The starting design is a nanobody (VHH) of 119 residues that has no well-defined position on its target, a YCII-related domain-containing protein from Actinomycetes. All structures and shifts in binding described here come from computation, not from experiment.

The target sequence: MKYLVMIQGTQASYDAMEGRPSPGNPVWSEADLAAMFAHMGAINDDLAETGELVDGNGLAAPAQSRTVLAGPDGKPVITDGPYGETKEVLAGYWVVDCASLERVTEIAARVVACPEPEGSTPSPVVIRPIDSGPEA

The starting nanobody: QVQLVETGGGLVQPGGSLRLSCAASGFTSGDFASGWARQVPGKGLEWVSRIYNFNFIKYQDSVKGRFTISRDNAKSTVYLQMNSLKPEDTAVYYCAKLEDSGGEVTPLWGQGTQVTVSS

The two are predicted to dock like this:
């Protein structure tokens, strides 16, 4: 069964990784980035080896996003740029094909254990089963 | 034995473009990032761009908007597209891969390729 494993983040957390800290978002040194990406790479390699990895990507900062809403007279309302700096949005994801939610929870626990700079606010990891649609 | 081989350097006029390639021969174990550094004449070695896992990318401020790093994992190749080249971009460009071996992060360097921007 396929599952979406989601890392949440904020514009502020992206800014910190680029060298602009804020409360709860200390700057990421080169060593901090190396440790985090080495940890993520090990998870990817293990999931690829077991055949559980379907897809995985990091997303650009919310500052680069576009929001499209329904508007009056069928015309869309388009808003560019970030939400508030502390609003949590999808920062990255995996799609995994696993035998059980228990197995996906083990994977998510490894993701939560990813090293972060001292003083960081923890990033939540959310698991959602992928619906295979209206099949019997 | 793992080796990194840079290609695509050369002589180009200001405002011109070059595309550097860095091919890995053999396997690297535990690599999580690739990048480009340059040795500018009379200056030390400086990072130009890095691409990490999940396509997190960093650029030196002086090259943002002009240079684009990318990779093709199937070919074990990293690219640097250099547009709007300036004389100050003249340097030997080195490809690097960052590896985690037993908790120690170590760079693996290529041999370098010369880029010369001159009118």
């Amino acid at each position: 069964m396929k599952y979406l494993v989601m890392i949440q983040g904020t514009q502020a957390s992206y800014d910190a990784m680029e060298g602009r800290p804020s409360p709860g978002n200390p700057v990421w040194s080169e060593a901090d980035l190396a440790a985090m990406f080495a940890h993520m790479g090990a998870i990817n390699d293990d999931l690829a080896e077991t055949g559980e990895l379907v897809d995985g990507n990091g997303l650009a900062a919310p500052a680069q996003s576009r929001t499209v809403l329904a508007g009056p007279d069928g015309k869309p309302v388009i808003t560019d740029g970030p939400y508030g700096e502390t609003k949590e949005v999808l920062a990255g994801y995996w799609v995994v094909d696993c035998a059980s939610l228990e197995r996906v929870t083990e994977i998510a626990a490894r993701v939560v254990a990813c090293p972060e700079p001292e003083g960081s606010t923890p990033s939540p990891v959310v698991i959602r089963p992928i619906d295979s649609g209206p099949e019997a | 034995q793992v080796q990194l081989v840079e290609t695509g350097g050369g002589l180009v006029q200001p405002g011109g473009s070059l595309r550097l390639s860095c091919a890995a021969s053999g396997f690297t174990s535990g690599d999580f990032a690739s990048g480009w550094a340059r040795q500018v004449p009379g200056k030390g070695l400086e990072w130009v761009s890095r691409i990490y896992n999940f396509n997190f990318i960093k650029y030196q401020d002086s090259v943002k908007g002009r240079f684009t790093i990318s990779r093709d994992n199937a070919k074990s190749t990293v690219y640097l597209q250099m547009n709007s080249l300036k004389p100050e971009d003249t340097a030997v460009y080195y490809c690097a891969k960052l590896e985690d071996s037993g908790g120690e992060v170590t760079p693996l360097w290529g041999q370098g390729t010369q880029v010369t921007v001159s009118s």

Residues are numbered sequentially along each chain, without an antibody numbering scheme. Each variant is made from the best design so far, called the parent sequence, and is compared with it.

## Variant 1: F56I

The swap F56I, in the binder's CDR2 loop, is expected to reduce affinity. It trades a flat aromatic ring for a branched aliphatic side chain, but neither design is placed reliably enough for contacts to explain the loss. The starting design remains the parent sequence.

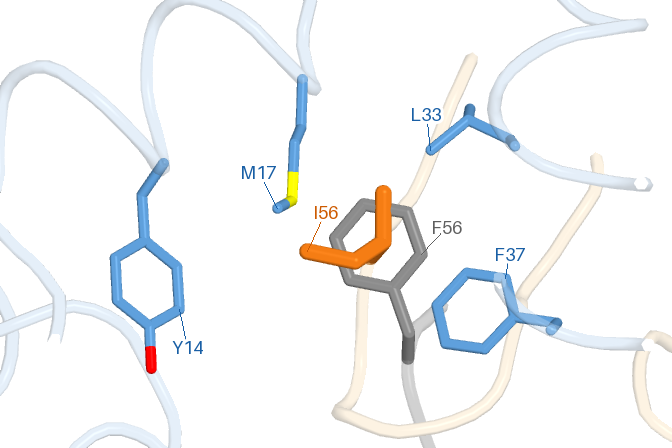
F56I near target Tyr14, Met17, Leu33 and Phe37, with the old side chain in gray, the new one in orange and target residues in blue. Only one of the repeated predictions is pictured each time, with dashes for its possible hydrogen bonds; only those that persist from model to model count as bonds in the text.

## Variant 2: F54G

With F54G, also in CDR2, predicted binding is weaker. Glycine removes a large nonpolar side chain and loosens the backbone. Either effect could matter, and with no settled pose before or after, the cause stays open. The binder keeps Phe54.

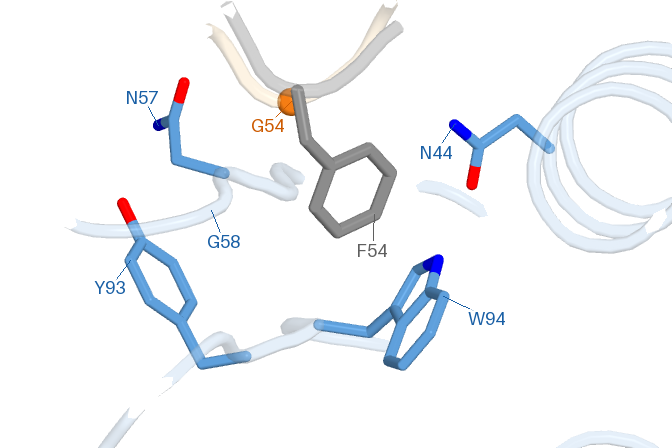
F54G beside target Asn44, Asn57, Gly58, Tyr93 and Trp94.

## Variant 3: F56Y+G102D

The pair F56Y+G102D, in CDR2 and CDR3, scores above the parent sequence, and the nanobody now takes up a defined position. Its Tyr56 lies against target Met17, Leu33 and Phe37, and forms hydrogen bonds with Glu18 and the backbone of Met17. Binder Asp102 makes no lasting contact.

Tyrosine suits a nonpolar patch with a polar rim, since the ring can pack while the hydroxyl finds partners. That makes F56Y a plausible source of the gain, but the swaps are not tested separately, so neither can be credited alone. Both pass into the new parent sequence.

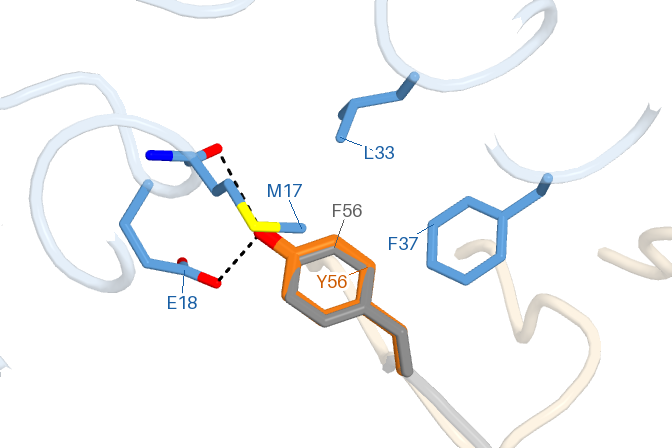
F56Y among target Met17, Glu18, Leu33 and Phe37.

## Variant 4: Y52Q

The variant carrying Y52Q in CDR2 is predicted to bind much more weakly. In the parent sequence, Tyr52 rests on Leu33 and Phe37 of a target helix, whereas with glutamine the binder has no dependable pose. A flexible polar amide is probably a poor substitute for a broad ring on this hydrophobic surface. Tyr52 stays.

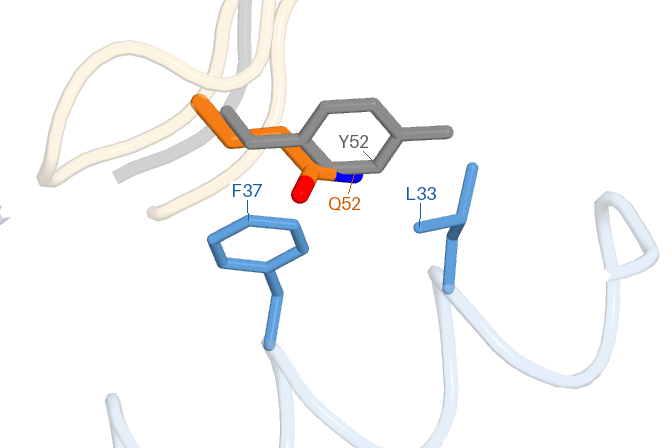
Y52Q, with the variant laid onto the parent sequence's pose, next to target Leu33 and Phe37.

## Variant 5: Y56R

Y56R scores far below the parent sequence. Binder Tyr56 combines packing on target Met17, Leu33 and Phe37 with hydrogen bonding, and its replacement leaves the nanobody's placement uncertain. Arginine could in principle pair with target Glu18, but a complementary charge does not seem to make up for the ring. The swap is dropped.

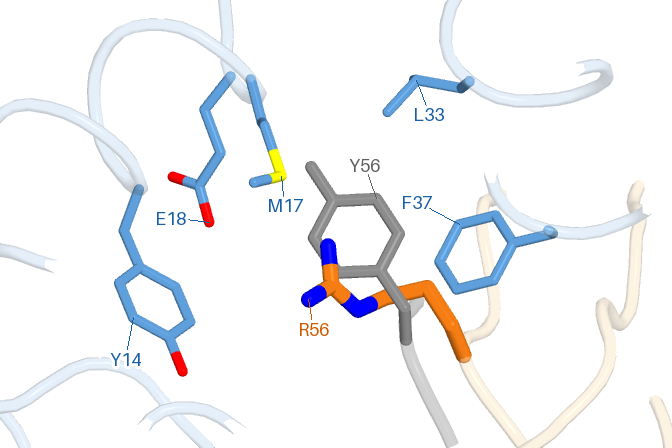
Y56R with target Tyr14, Met17, Glu18, Leu33 and Phe37.

## Variant 6: D100Y

In CDR3, D100Y is expected to enhance affinity greatly. Binder Asp100 reaches only target Ala38, while Tyr100 spreads over Ala34, Ala35 and Ala38. Alanine methyl groups form a low, nonpolar helix surface that offers a carboxylate little and probably suits a ring laid across it.

The gain comes despite losses elsewhere: binder Phe54 leaves target Gly58, and binder Tyr56 gives up both its contact with target Leu33 and its bond to the Met17 backbone. This variant becomes the parent sequence.

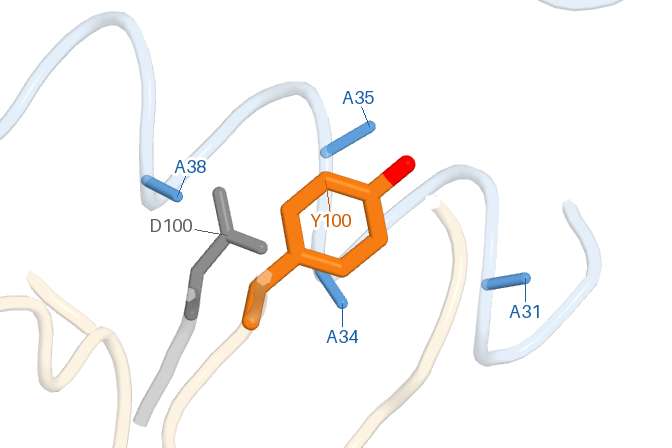
D100Y, with the earlier binder laid onto the variant's pose, beside target Ala31, Ala34, Ala35 and Ala38.

## Variant 7: S34T

S34T, in CDR1, leaves predicted binding about the same. Neither serine nor threonine at this binder position touches the target steadily, which fits the small effect of an added methyl group. Binder Phe54 picks up a contact with target Gly56 without evident benefit, and the parent sequence retains Ser34.

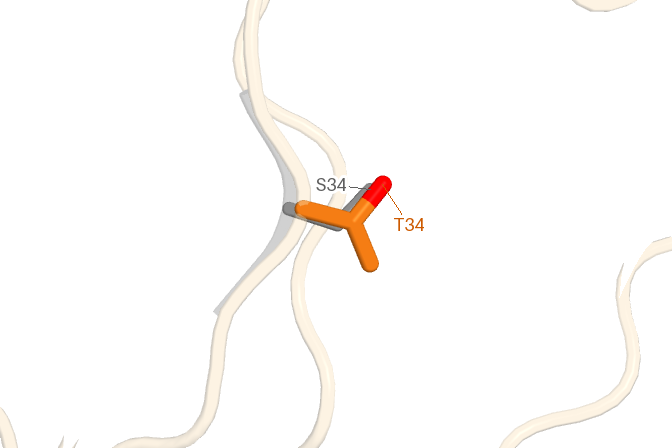
S34T, with no target residue close enough to be drawn.

## Variant 8: Y100L

Predicted binding is weaker with Y100L. Binder Leu100 holds on to target Ala38 but loses Ala34 and Ala35, suggesting that hydrophobicity is not enough without the ring's reach. Elsewhere, binder Tyr52 gains a hydrogen bond to target Glu30, and binder Tyr56 recovers its contacts with target Leu33 and the Met17 backbone. These do not offset the loss, so Tyr100 is kept.

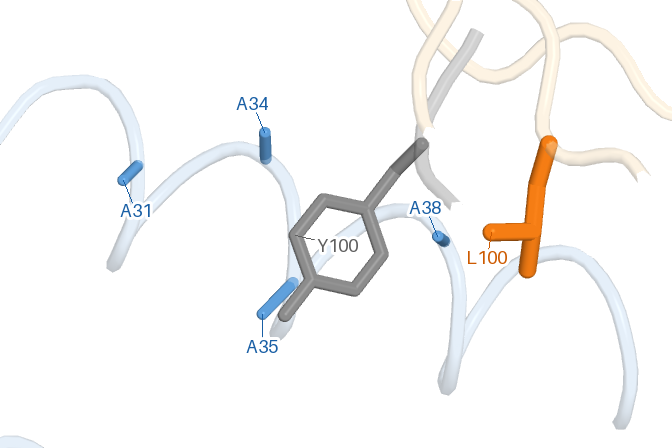
Y100L over target Ala31, Ala34, Ala35 and Ala38.

## Variant 9: F54H

The swap F54H is expected to reduce affinity sharply. Binder Phe54 nestles against target Met40, Asn44, Asn57 and Trp94, where a helix lies next to a strand. With histidine, no reliable pose emerges. Although also aromatic, histidine is smaller and much more polar, so the site appears to prefer a nonpolar ring. The parent sequence is unchanged.

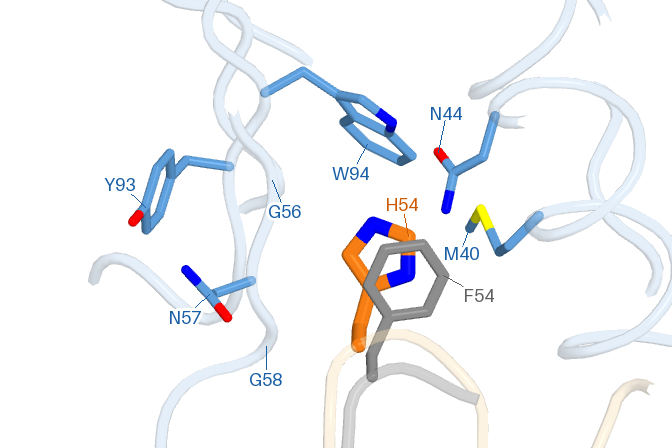
F54H among target Met40, Asn44, Gly56, Asn57, Gly58, Tyr93 and Trp94.

## Variant 10: Y100V

With Y100V, the nanobody is predicted to bind far more weakly. Where binder Tyr100 covers target Ala34, Ala35 and Ala38, valine only grazes Ala38. It is shorter than leucine and suffers the larger setback, consistent with a need to span this stretch of helix. Tyr100 again stays.

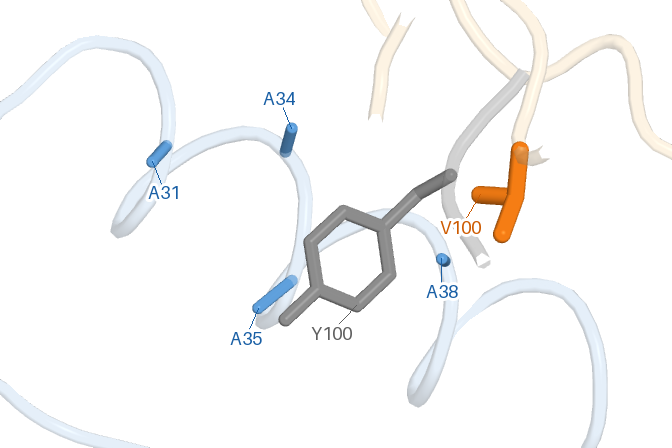
Y100V facing target Ala31, Ala34, Ala35 and Ala38.

## Variant 11: F54S

F54S scores far below the parent sequence. The packing of binder Phe54 around target Met40 and Trp94 gives way to a complex with no settled arrangement. Serine, like glycine and histidine before it, offers less nonpolar surface than phenylalanine, which may be their shared shortcoming. Phe54 is retained.

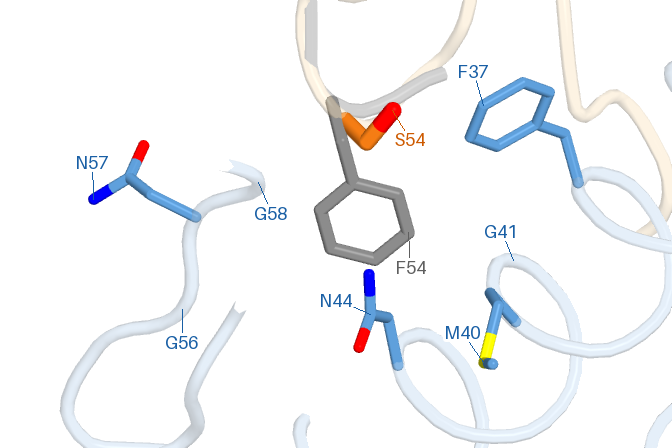
F54S near target Phe37, Met40, Gly41, Asn44, Gly56, Asn57 and Gly58.

## Variant 12: F32M

After the CDR1 swap F32M, predicted binding is much weaker. Binder Phe32 sits on target Ala34, Phe37 and Ala38, on neighbouring turns of the helix, and the methionine variant cannot be placed with confidence. Methionine is hydrophobic too, but its narrow, flexible chain probably fails to reproduce the rigid face of a ring. The swap is not carried forward.

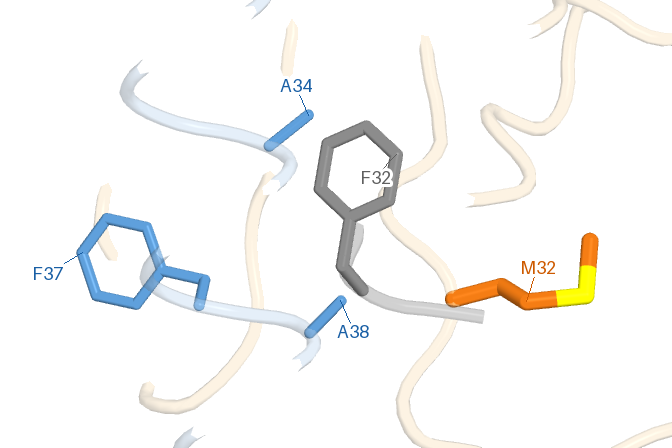
F32M against target Ala34, Phe37 and Ala38.

## Variant 13: Y100F

Y100F scores about level with the parent sequence. Binder Phe100 covers target Ala34, Ala35 and Ala38 just as tyrosine does, while binder Tyr52 adds a hydrogen bond to target Glu30 and binder Phe54 meets target Gly56. Set beside aspartate, leucine and valine, this result suggests that the ring matters at position 100 and the hydroxyl is dispensable. With no clear gain, Tyr100 remains.

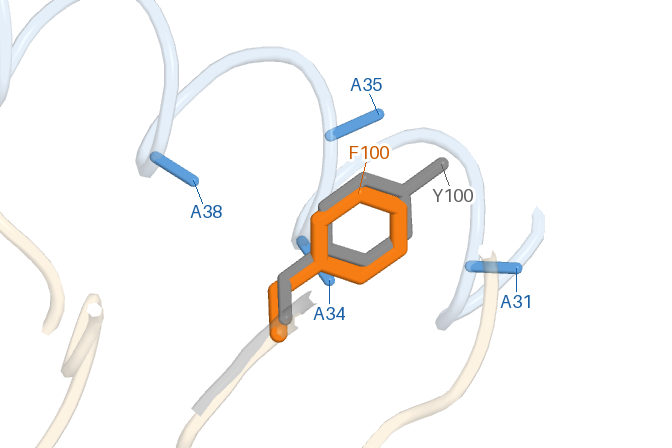
Y100F alongside target Ala31, Ala34, Ala35 and Ala38.

## Variant 14: N55G

The variant with N55G in CDR2 is predicted to bind more tightly. Neither Asn55 nor Gly55 of the binder engages the target steadily, but the neighbouring residues shift. Binder Phe54 exchanges target Asn57 for Gly41, and binder Tyr56 regains its hydrogen bond to the backbone of target Met17.

Glycine allows backbone angles that are costly for most residues, so it may let the loop seat the flanking rings more comfortably. Gly55 joins the parent sequence.

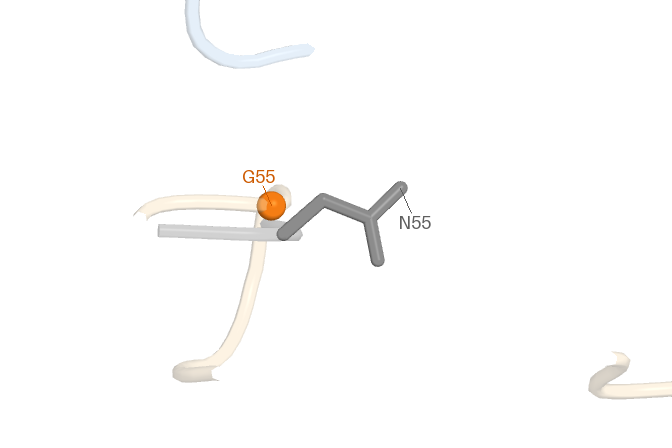
N55G, with no target residue near enough to appear.

## Variant 15: Y56N

Y56N is expected to reduce affinity by a wide margin. Binder Tyr56 leans on target Met17 and Phe37 while bonding to Glu18 and the Met17 backbone; with asparagine, the pose becomes uncertain. Asparagine can form hydrogen bonds, but probably lacks the length and surface to both reach these partners and pack. Tyr56 is kept.

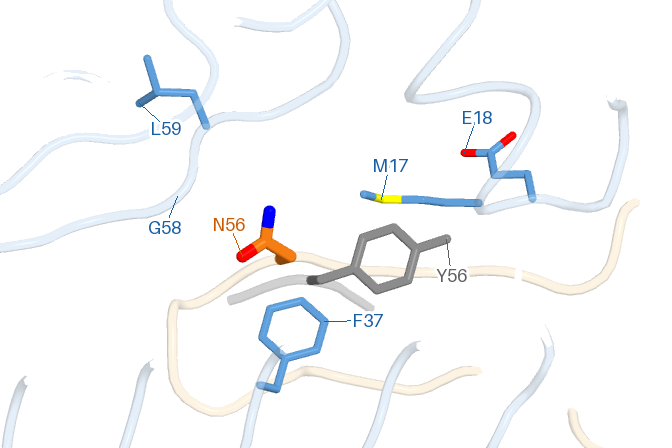
Y56N with target Met17, Glu18, Phe37, Gly58 and Leu59.

## Variant 16: K58Y

With K58Y in CDR2, predicted binding is far weaker. Binder Lys58 forms a salt bridge with target Glu30, and the tyrosine variant finds no clear position on the target. A neutral ring cannot replace that charge pairing, which is a likely cause of the drop. Lys58 stays in the parent sequence.

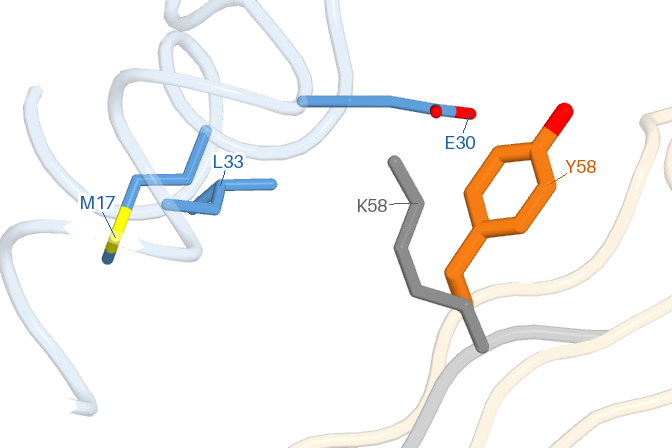
K58Y near target Met17, Glu30 and Leu33.

## Variant 17: N53M

The CDR2 swap N53M scores far below the parent sequence. Binder Asn53 both touches target Phe37 and hydrogen-bonds to its backbone. Met53, whose side chain cannot donate such a bond, lies on target Gly41 instead. Binder Phe54 moves from Gly41 to target Asn57, and binder Lys58 gains contact with target Leu33. The lost bond and the displaced neighbour may both contribute. Asn53 is retained.

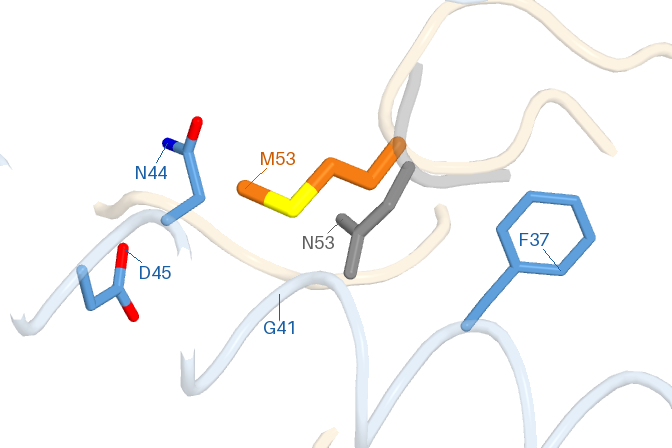
N53M beside target Phe37, Gly41, Asn44 and Asp45.

## Variant 18: K58I

The K58I variant is predicted to bind much more weakly. The salt bridge to target Glu30 disappears, and binder Ile58 merely brushes target Leu33. Binder Tyr56 also loses its hydrogen bond to target Glu18, and binder Phe54 trades target Gly41 for Asn57. Since aromatic and aliphatic replacements both fare poorly, the positive charge is probably what counts at position 58. The swap is discarded.

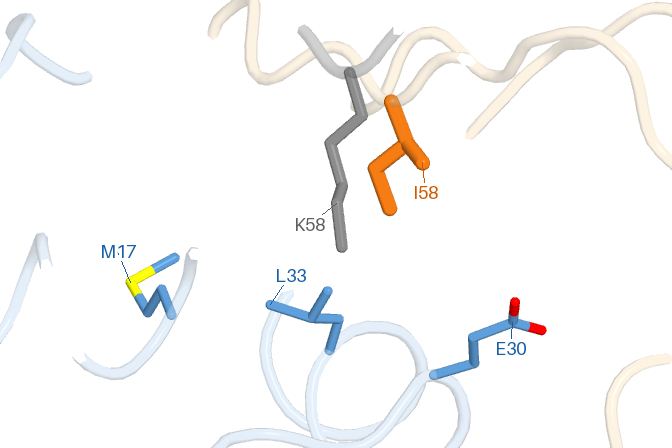
K58I next to target Met17, Glu30 and Leu33.

## The final design and what the target favors

The best design is variant 14, which carries F56Y+G102D+D100Y+N55G. It scores far above the starting design, and its interface is modelled with moderate confidence.

The final sequence: QVQLVETGGGLVQPGGSLRLSCAASGFTSGDFASGWARQVPGKGLEWVSRIYNFGYIKYQDSVKGRFTISRDNAKSTVYLQMNSLKPEDTAVYYCAKLEYSDGEVTPLWGQGTQVTVSS

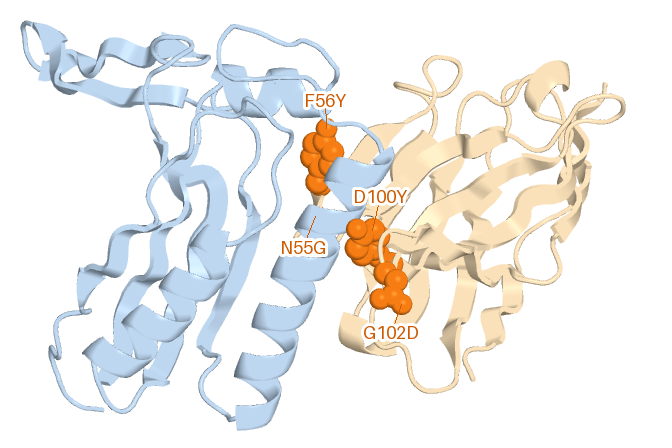
The whole final complex, with the target in pale blue, the binder in pale orange and the side chains that differ from the start as orange spheres.

The predictions favor a binder that lays aromatic rings along the target's helical surface from Leu33 to Asn44. Binder Phe32 and Tyr52 cover the region around target Phe37, and binder Phe54 supplies a nonpolar ring beside target Met40 and Trp94. At binder position 100, either tyrosine or phenylalanine spans the target's alanine patch.

Polar contacts complete the modelled site. Binder Tyr56 packs while bonding to target Glu18 and the Met17 backbone, and binder Asn53 bonds to the backbone of target Phe37. Target Glu30 takes salt bridges from binder Lys58 and Arg50, the latter never varied, and a hydrogen bond from binder Tyr52. Glycine is favored over asparagine at binder position 55, apparently for the sake of loop shape.

The predictions argue against replacing the interface rings with smaller, more polar or aliphatic side chains, and equally against trading binder Asn53 or Lys58 for hydrophobic bulk. They favor broad rings where the target is nonpolar, with hydrogen bonds and a positive charge kept where it offers a partner.